Nanobody replacements against a FeoA-like protein

The target is a ferrous iron transporter FeoA-like domain-containing protein from unclassified Deltaproteobacteria. Its binding site combines strands with neighboring helices and loops, and the binder is a 124-residue nanobody.

Target sequence: MTLDQVQVGSDFTISAIRARGEIRKRLVDMGFVHGANGKVLRKALLGDPIELRLGTYLISVRAAEAQNIEVGT

Starting nanobody: QVQLVESGGGLVQPGGSLRLSCAASGFTISSYAMGWFRQDPGKEREFVAALSDGGGSTAYADSVKGRFTISRDNAKNTLYLQMNNPKPEDTAVYYCARPEILGDFIIVRLDAYWGQGTQVTVSS

Predicted complex (target, then binder):
Amino acid sequence: MTLDQVQVGSDFTISAIRARGEIRKRLVDMGFVHGANGKVLRKALLGDPIELRLGTYLISVRAAEAQNIEVGT
Amino acid sequence: QVQLVESGGGLVQPGGSLRLSCAASGFTISSYAMGWFRQDPGKEREFVAALSDGGGSTAYADSVKGRFTISRDNAKNTLYLQMNNPKPEDTAVYYCARPEILGDFIIVRLDAYWGQGTQVTVSS
């Protein structure tokens, strides 16, 4: 499944990142790597943006970008 | 050395208004994306508003859209949060920060330096 599909309050584990280029590189540097654990904290009513915690980062992301991140629950 | 100092908090009545200030030093705020965050005791820090480095784009948490406005004064190197029609659930310590923007990602480190913040209390 992808990160945009994770329910509010649920934990997730990163399995793959489909993003390319500088965005991918920066995400990997921040710990968006296979096996990293995070939690979805809130979503707007329409599911966009999504706020999550990954390690020591607080991240707000649009659902379209979250679709580029594969996760397990 | 980068520093951000929040001020302007206080007690406000529902339906009133309050403007928070964030004085920046050690960098030029117009060259960076800036944001406001808030936290109640025992809860996770949450995103409130962000302003792009060019000032042309803003983002708001759904809970504050239409009521809060982020802005800045480049001459004073100061970020603002105008809080109109505050509600009791807006009661929190408010912090400013310099997020990293990667495409549509807005990212801050929770373990980085955060100032003391400024307390906003909305009476019920």
């Amino acid at each position: 499944m992808t990160l945009d599909q994770v329910q509010v309050g649920s934990d997730f584990t990163i399995s793959a990142i489909r993003a390319r280029g500088e965005i991918r590189k920066r995400l990997v540097d921040m710990g968006f790597v296979h096996g990293a654990n995070g939690k979805v904290l809130r979503k707007a009513l329409l599911g966009d943006p999504i706020e999550l915690r990954l390690g020591t980062y607080l991240i707000s992301v649009r659902a379209a970008e979250a679709q580029n991140i594969e996760v397990g629950t | 050395q980068v520093q951000l100092v929040e001020s302007g908090g206080g007690l406000v009545q529902p339906g009133g208004s309050l403007r928070l200030s964030c004085a920046a030093s050690g960098f030029t705020i117009s060259s960076y994306a800036m944001g406001w965050f808030r936290q109640d005791p025992g809860k996770e820090r949450e995103f409130v508003a962000a302003l792009s480095d060019g000032g042309g784009s803003t983002a708001y948490a759904d809970s504050v859209k239409g009521r809060f406005t982020i802005s800045r004064d480049n001459a004073k190197n100061t970020l603002y949060l105008q809080m109109n029609n505050p509600k009791p659930e807006d009661t929190a310590v408010y912090y400013c920060a310099r997020p990293e923007i990667l495409g549509d990602f807005i990212i801050v480190r929770l373990d980085a330096y955060w100032g003391q913040g400024t307390q906003v209390t909305v009476s019920s």

Numbering runs sequentially along each chain, without an antibody scheme. All structures here are computed, so every effect on binding is a prediction rather than a measurement.

At the start, the binder's CDR3 loop lies along a target strand, with I106, V108 and L110 forming backbone hydrogen bonds to target S60, L58 and T56. Binder F105 and I107 rest on largely hydrophobic surface, and E100 forms a salt bridge with target R26 in a helix. In the framework, E44 and E46 pair with target R53 and R42. Each design is made from, and compared with, the best so far, called the incumbent.

Design 1. Problem: Does R109→E leave the nanobody binding better or worse than the incumbent? Solution: Worse, by prediction. In CDR3, R109 lies against target Y57. Glutamate keeps that contact and adds target T56, while binder L102 picks up target L27. The charge reversal may be unwelcome, but the contacts do not explain the decline. The starting design stays.

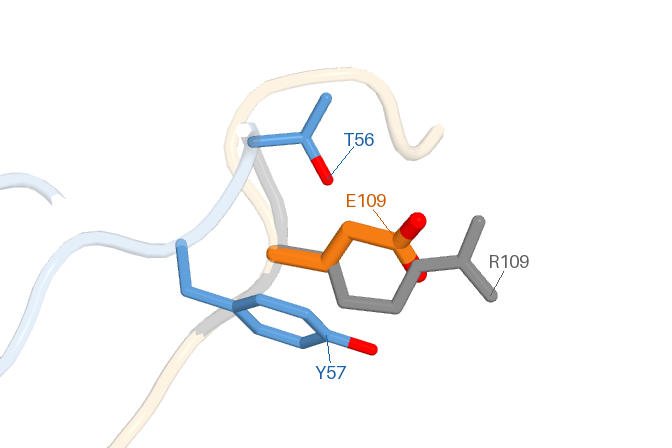
R109→E is shown with target T56 and Y57, with the old side chain gray, the new one orange and target residues blue. The close-ups each come from a single predicted structure, whose polar contacts are dashed; the text goes by what most predictions agree on, which may be fewer bonds.

Design 2. Problem: Would you expect F105→R, I107→Y and L110→P to help the binder engage the target? Solution: No, they should hinder it greatly, and the incumbent stays. Beforehand, F105 contacts target L27, V61, E65 and I69, I107 contacts target M30, Y57 and I59, and L110 hydrogen-bonds to target T56. Afterward, no reliable bound arrangement emerges. Arginine brings charge to a mostly oily patch, tyrosine adds bulk and proline lacks a backbone NH, so any of them could be responsible.

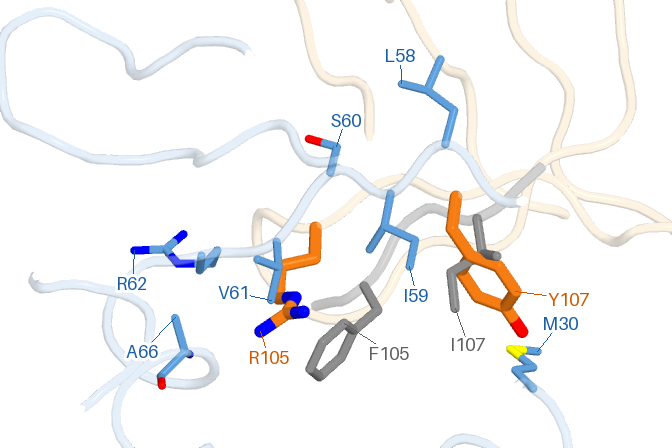
F105→R and I107→Y are overlaid on the earlier pose, near target M30, I59 and V61.

Design 3. Problem: What is the binding verdict on L102→V, F105→L and I107→L? Solution: Unfavorable, with weaker predicted binding, so none is kept. Binder position 102 still meets target R26 and M30, and 107 still meets target M30, Y57 and I59. Leucine at 105 keeps target V61 and E65 and gains I59, but loses L27 and I69. All the replacements remain hydrophobic, which suggests a problem of shape without identifying the culprit.

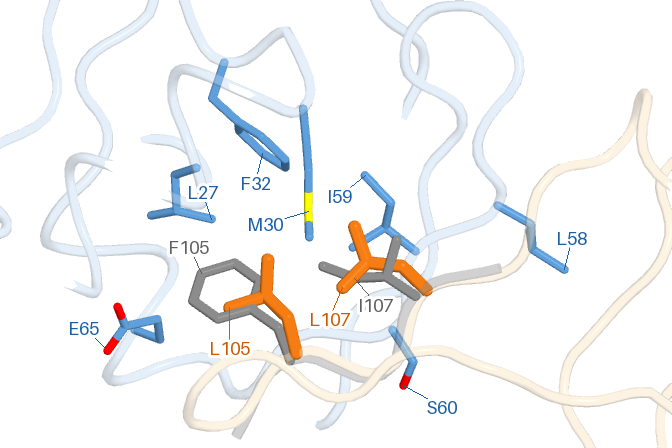
F105→L and I107→L appear with target L27, M30, I59 and E65.

Design 4. Problem: If I introduce D104→G, does binding go down? Solution: No, it is predicted to go up. Binder D104 touches target R62 but also sits close to the negative charge of target E65. Glycine removes that like-charge pairing and forms a backbone hydrogen bond with target R62. Relief of repulsion and a more adaptable backbone plausibly both help. This design becomes the incumbent.

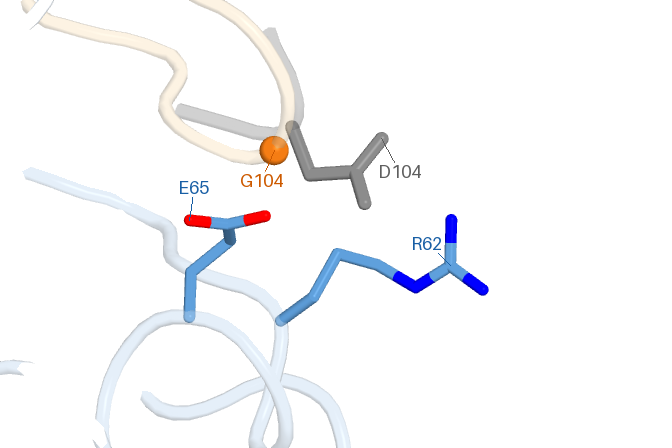
D104→G is shown beside target R62 and E65.

Design 5. Problem: With L102→Q and F105→H, would you call the result a stronger or weaker binder? Solution: Much weaker, as modeled, and neither replacement is kept. In the incumbent, L102 leans on target R26 and F105 covers the patch around target L27, V61 and I69. The variant cannot be placed with confidence. Both side chains become more polar, which may cost hydrophobic packing, but their effects cannot be separated.

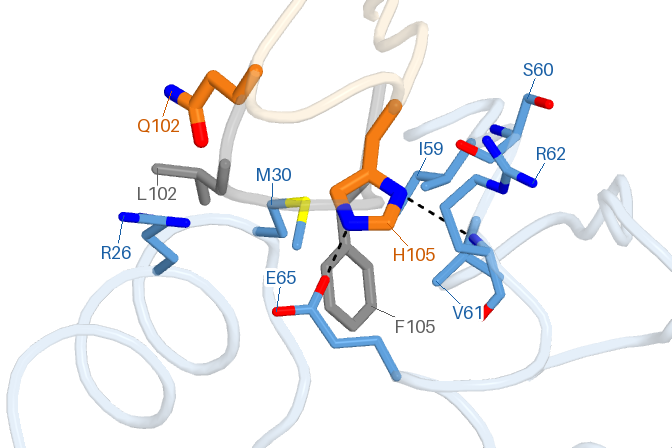
L102→Q and F105→H appear with target R26, M30, V61 and E65.

Design 6. Problem: Tell me whether E100→K with R109→I makes binding better or worse. Solution: Far worse in the prediction, so the incumbent holds. Binder E100 starts in a salt bridge with target R26, and R109 against target Y57, but the new design has no dependable pose. Lysine would put a positive charge opposite the target arginine, a likely penalty, although the isoleucine may contribute too.

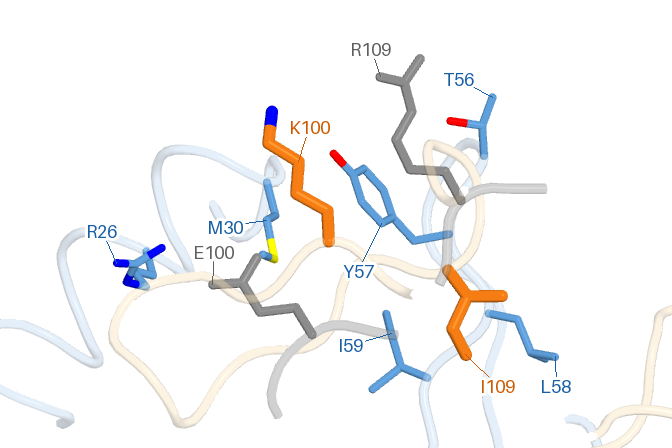
E100→K and R109→I are overlaid on the earlier pose, near target R26, T56 and Y57.

Design 7. Problem: Should R109→M and L110→S help engagement? Solution: No, they are expected to hinder it severely, and both are dropped. Binder R109 touches target Y57, while L110 spreads across target R53, T56, Y57 and L58. No convincing complex is found after the change. Serine could still make the backbone hydrogen bond to target T56 but is probably too small to replace leucine's packing. Methionine's share is unknown.

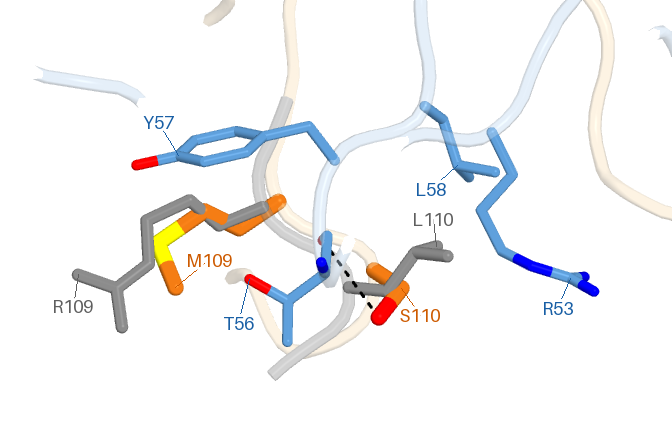
R109→M and L110→S are shown with target R53, T56, Y57 and L58.

Design 8. Problem: What is the verdict on R109→N? Solution: Favorable, with stronger computed binding. Asparagine keeps arginine's contact with target Y57 and adds a hydrogen bond to target T56, although binder L110 loses touch with target Y57. The short, neutral amide seems well placed for a polar partner at the end of the target strand. N109 joins G104 in the incumbent.

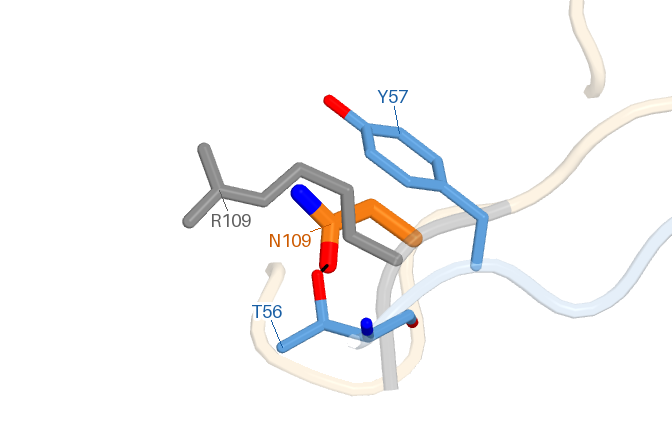
R109→N appears beside target T56 and Y57.

Design 9. Problem: If I introduce S52→D, G103→K and F105→Y, does binding drop? Solution: No, predicted binding rises, and all three are carried forward. Position 52, in CDR2, has no lasting target contact before or after. G103 only grazes target I23, and lysine brushes both I23 and E65. Tyrosine at 105 keeps phenylalanine's contacts with target L27, V61, E65 and I69. Attraction between the lysine and target E65 is possible, but such similar contacts leave the gain largely unexplained.

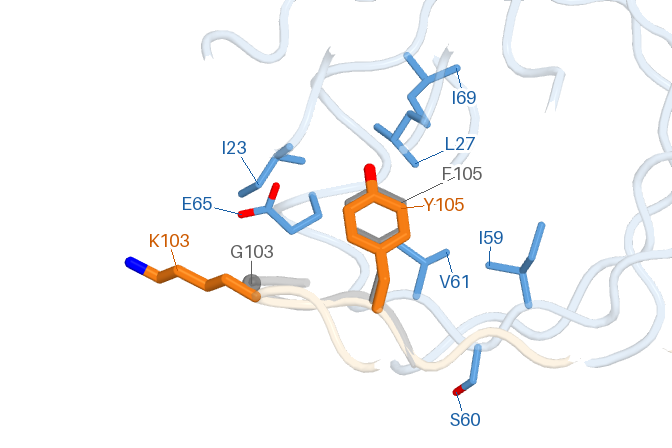
G103→K and F105→Y are shown with target I23, L27, V61, E65 and I69.

Design 10. Problem: If I107→L were made, would the binder be stronger or weaker? Solution: Far weaker, by prediction, so I107 stays. Isoleucine nestles against target M30, Y57 and I59, whereas the leucine design finds no trustworthy pose. The two are equal in size, but isoleucine branches nearer the backbone, which may suit this strand-like stretch. Leucine retains these contacts in design 3, also a setback, so the severity probably depends on the surrounding sequence.

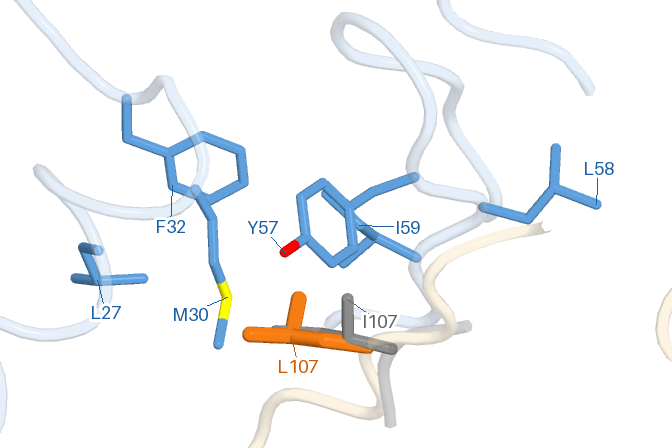
I107→L appears among target L27, M30, Y57 and I59.

Design 11. Problem: Do Y105→L, I107→L and L110→F leave binding better or worse? Solution: Far worse, as computed, and the incumbent remains. Its Y105 covers target L27 and I69, I107 meets target M30 and I59, and L110 rests on target R53 and L58. The variant's placement is too uncertain to assign contacts. I107→L is already damaging alone, so this says little about the other replacements.

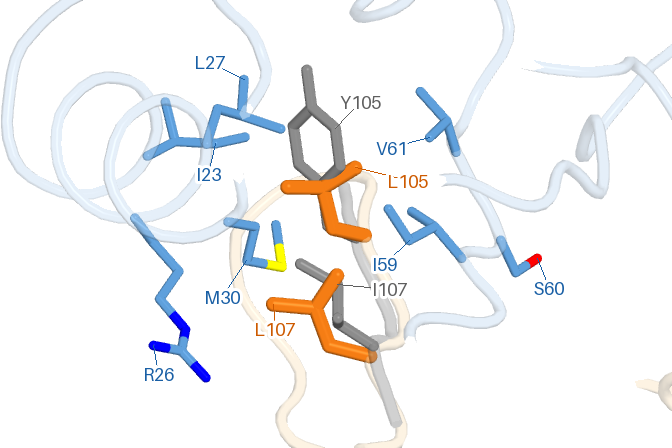
Y105→L and I107→L are shown near target L27, M30, I59 and V61.

Design 12. Problem: Would you expect N109→R to help the binder engage? Solution: No, predicted engagement seems about unchanged, and N109 stays. Arginine keeps the contact with target Y57 and gives up the hydrogen bond to target T56. Because this reverses design 8 at no clear cost, asparagine's advantage appears to depend on the rest of the binder.

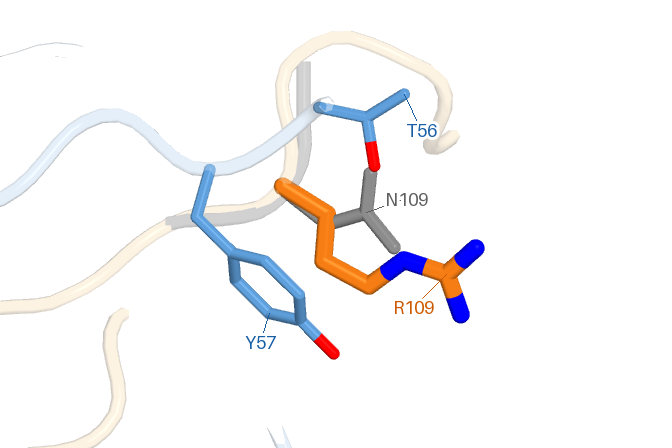
N109→R is shown beside target T56 and Y57.

Design 13. Problem: What is the binding verdict on K103→Y with I107→W? Solution: Unfavorable, with much weaker binding expected, so both are discarded. Binder K103 only skims target I23 and E65, while I107 sits against target M30, Y57 and I59. The variant yields no credible bound structure. Tryptophan may be too bulky for a position sensitive even to leucine, though the tyrosine is not tested separately.

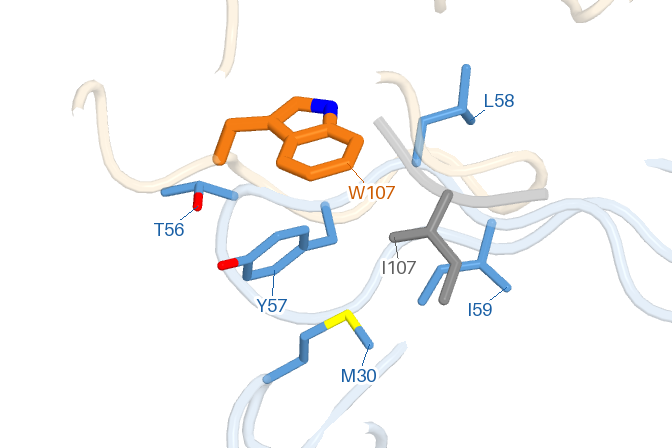
I107→W is overlaid on the earlier pose, near target M30, Y57 and I59.

Design 14. Problem: So if I introduce G104→T and Y105→D, does binding go down? Solution: Yes, it is predicted to drop sharply, and the incumbent stands. G104 has a backbone hydrogen bond to target R62, and Y105 lies against target L27, V61, E65 and I69. The new design has no settled pose. Threonine may restrict the backbone, while aspartate removes the ring and could repel target E65.

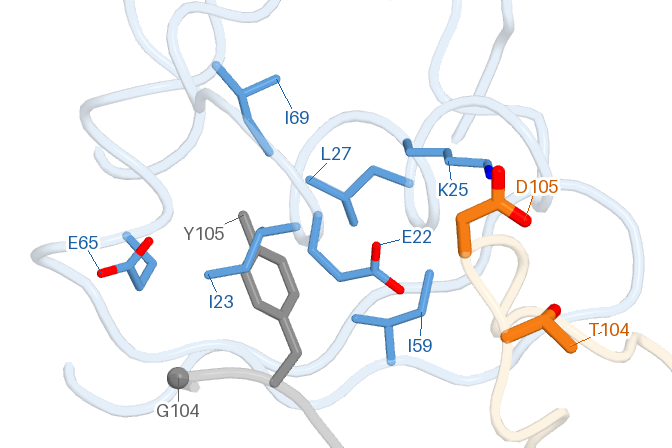
G104→T and Y105→D are overlaid on the earlier pose, near target I23, L27, E65 and I69.

Design 15. Problem: Would P99→V with Y105→N give a stronger or weaker binder? Solution: Stronger, as modeled, and both enter the incumbent. Neither residue at CDR3 position 99 contacts the target consistently. Asparagine at 105 keeps target V61, gives up L27, E65 and I69, and hydrogen-bonds to the backbone of target R62, while binder G104 loses its own bond there. Elsewhere, binder R45 gains a backbone hydrogen bond to target R42, binder D62 regains one to the backbone of target L45, and L102 reaches target E22. The interface may be resettling, and neither replacement can claim sole credit.

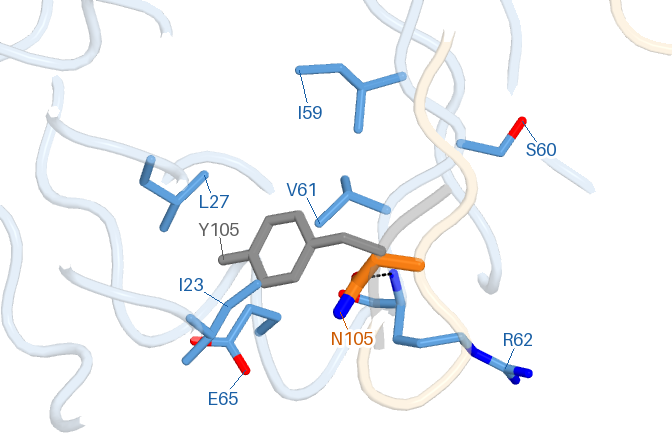
Y105→N appears with target L27, V61, R62 and E65.

Design 16. Problem: Tell me whether L102→I and I107→Q leave binding better or worse. Solution: Worse, by prediction, so neither is kept. Position 102 keeps target R26 but trades E22 and I23 for M30. Glutamine at 107 retains target M30, Y57 and I59 and adds a hydrogen bond to the M30 backbone. Binder K103, N105 and L110 gain contacts with target R26, M30 and Y57, respectively, yet E100 loses its packing and salt bridge with target R26. That loss, or a polar amide on hydrophobic surface, may outweigh the additions.

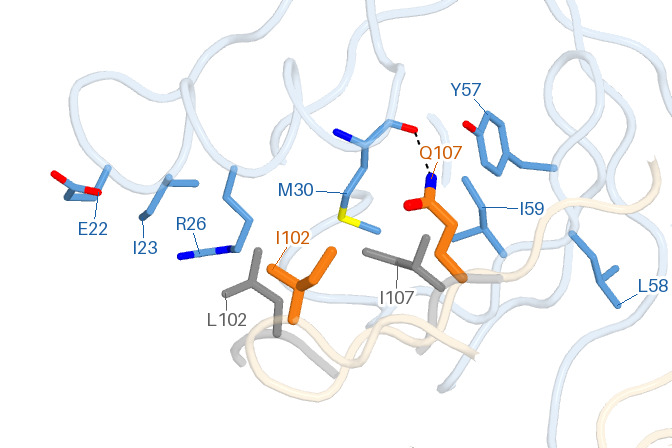
L102→I and I107→Q are shown with target E22, I23, R26, M30 and Y57.

The best overall is design 15, predicted to bind far better than the start and with a confidently modeled interface. It carries S52→D, P99→V, G103→K, D104→G, F105→N and R109→N.

Final nanobody: QVQLVESGGGLVQPGGSLRLSCAASGFTISSYAMGWFRQDPGKEREFVAALDDGGGSTAYADSVKGRFTISRDNAKNTLYLQMNNPKPEDTAVYYCARVEILKGNIIVNLDAYWGQGTQVTVSS

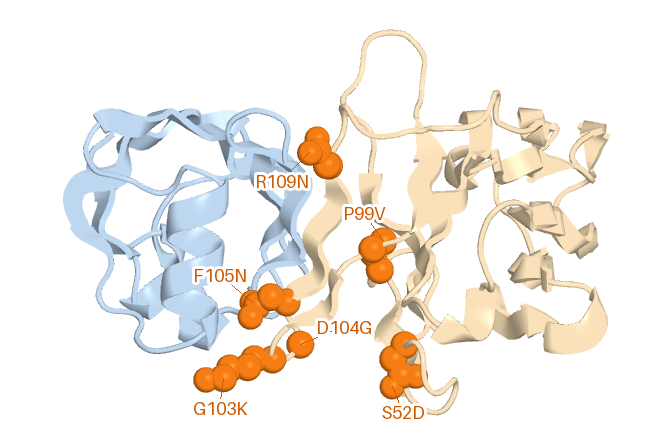
The whole final complex shows the target in pale blue, the binder in pale orange and side chains that differ from the start as orange spheres.

For this target, the predictions favor a CDR3 that pairs backbone to backbone through I106, V108 and L110. They favor isoleucine at 107 against target M30, Y57 and I59. The better designs also keep acidic E100 opposite target R26 and leucines at 102 and 110, although these positions change only in combinations. Framework F37, E44, R45, E46, F47 and D62 provide further contacts, with no alternatives tested.

Near target R62 and E65, glycine is preferred to aspartate at binder position 104. Position 105 can use an aromatic ring for packing or, alongside V99, an asparagine for hydrogen bonding. At 109, asparagine matches or beats arginine, depending on context.

The predictions argue against acidic side chains at binder positions 104 and 109 and against even a conservative leucine at 107. Less directly, they discourage a positive charge at 100, either charge at 105, and proline or serine at 110.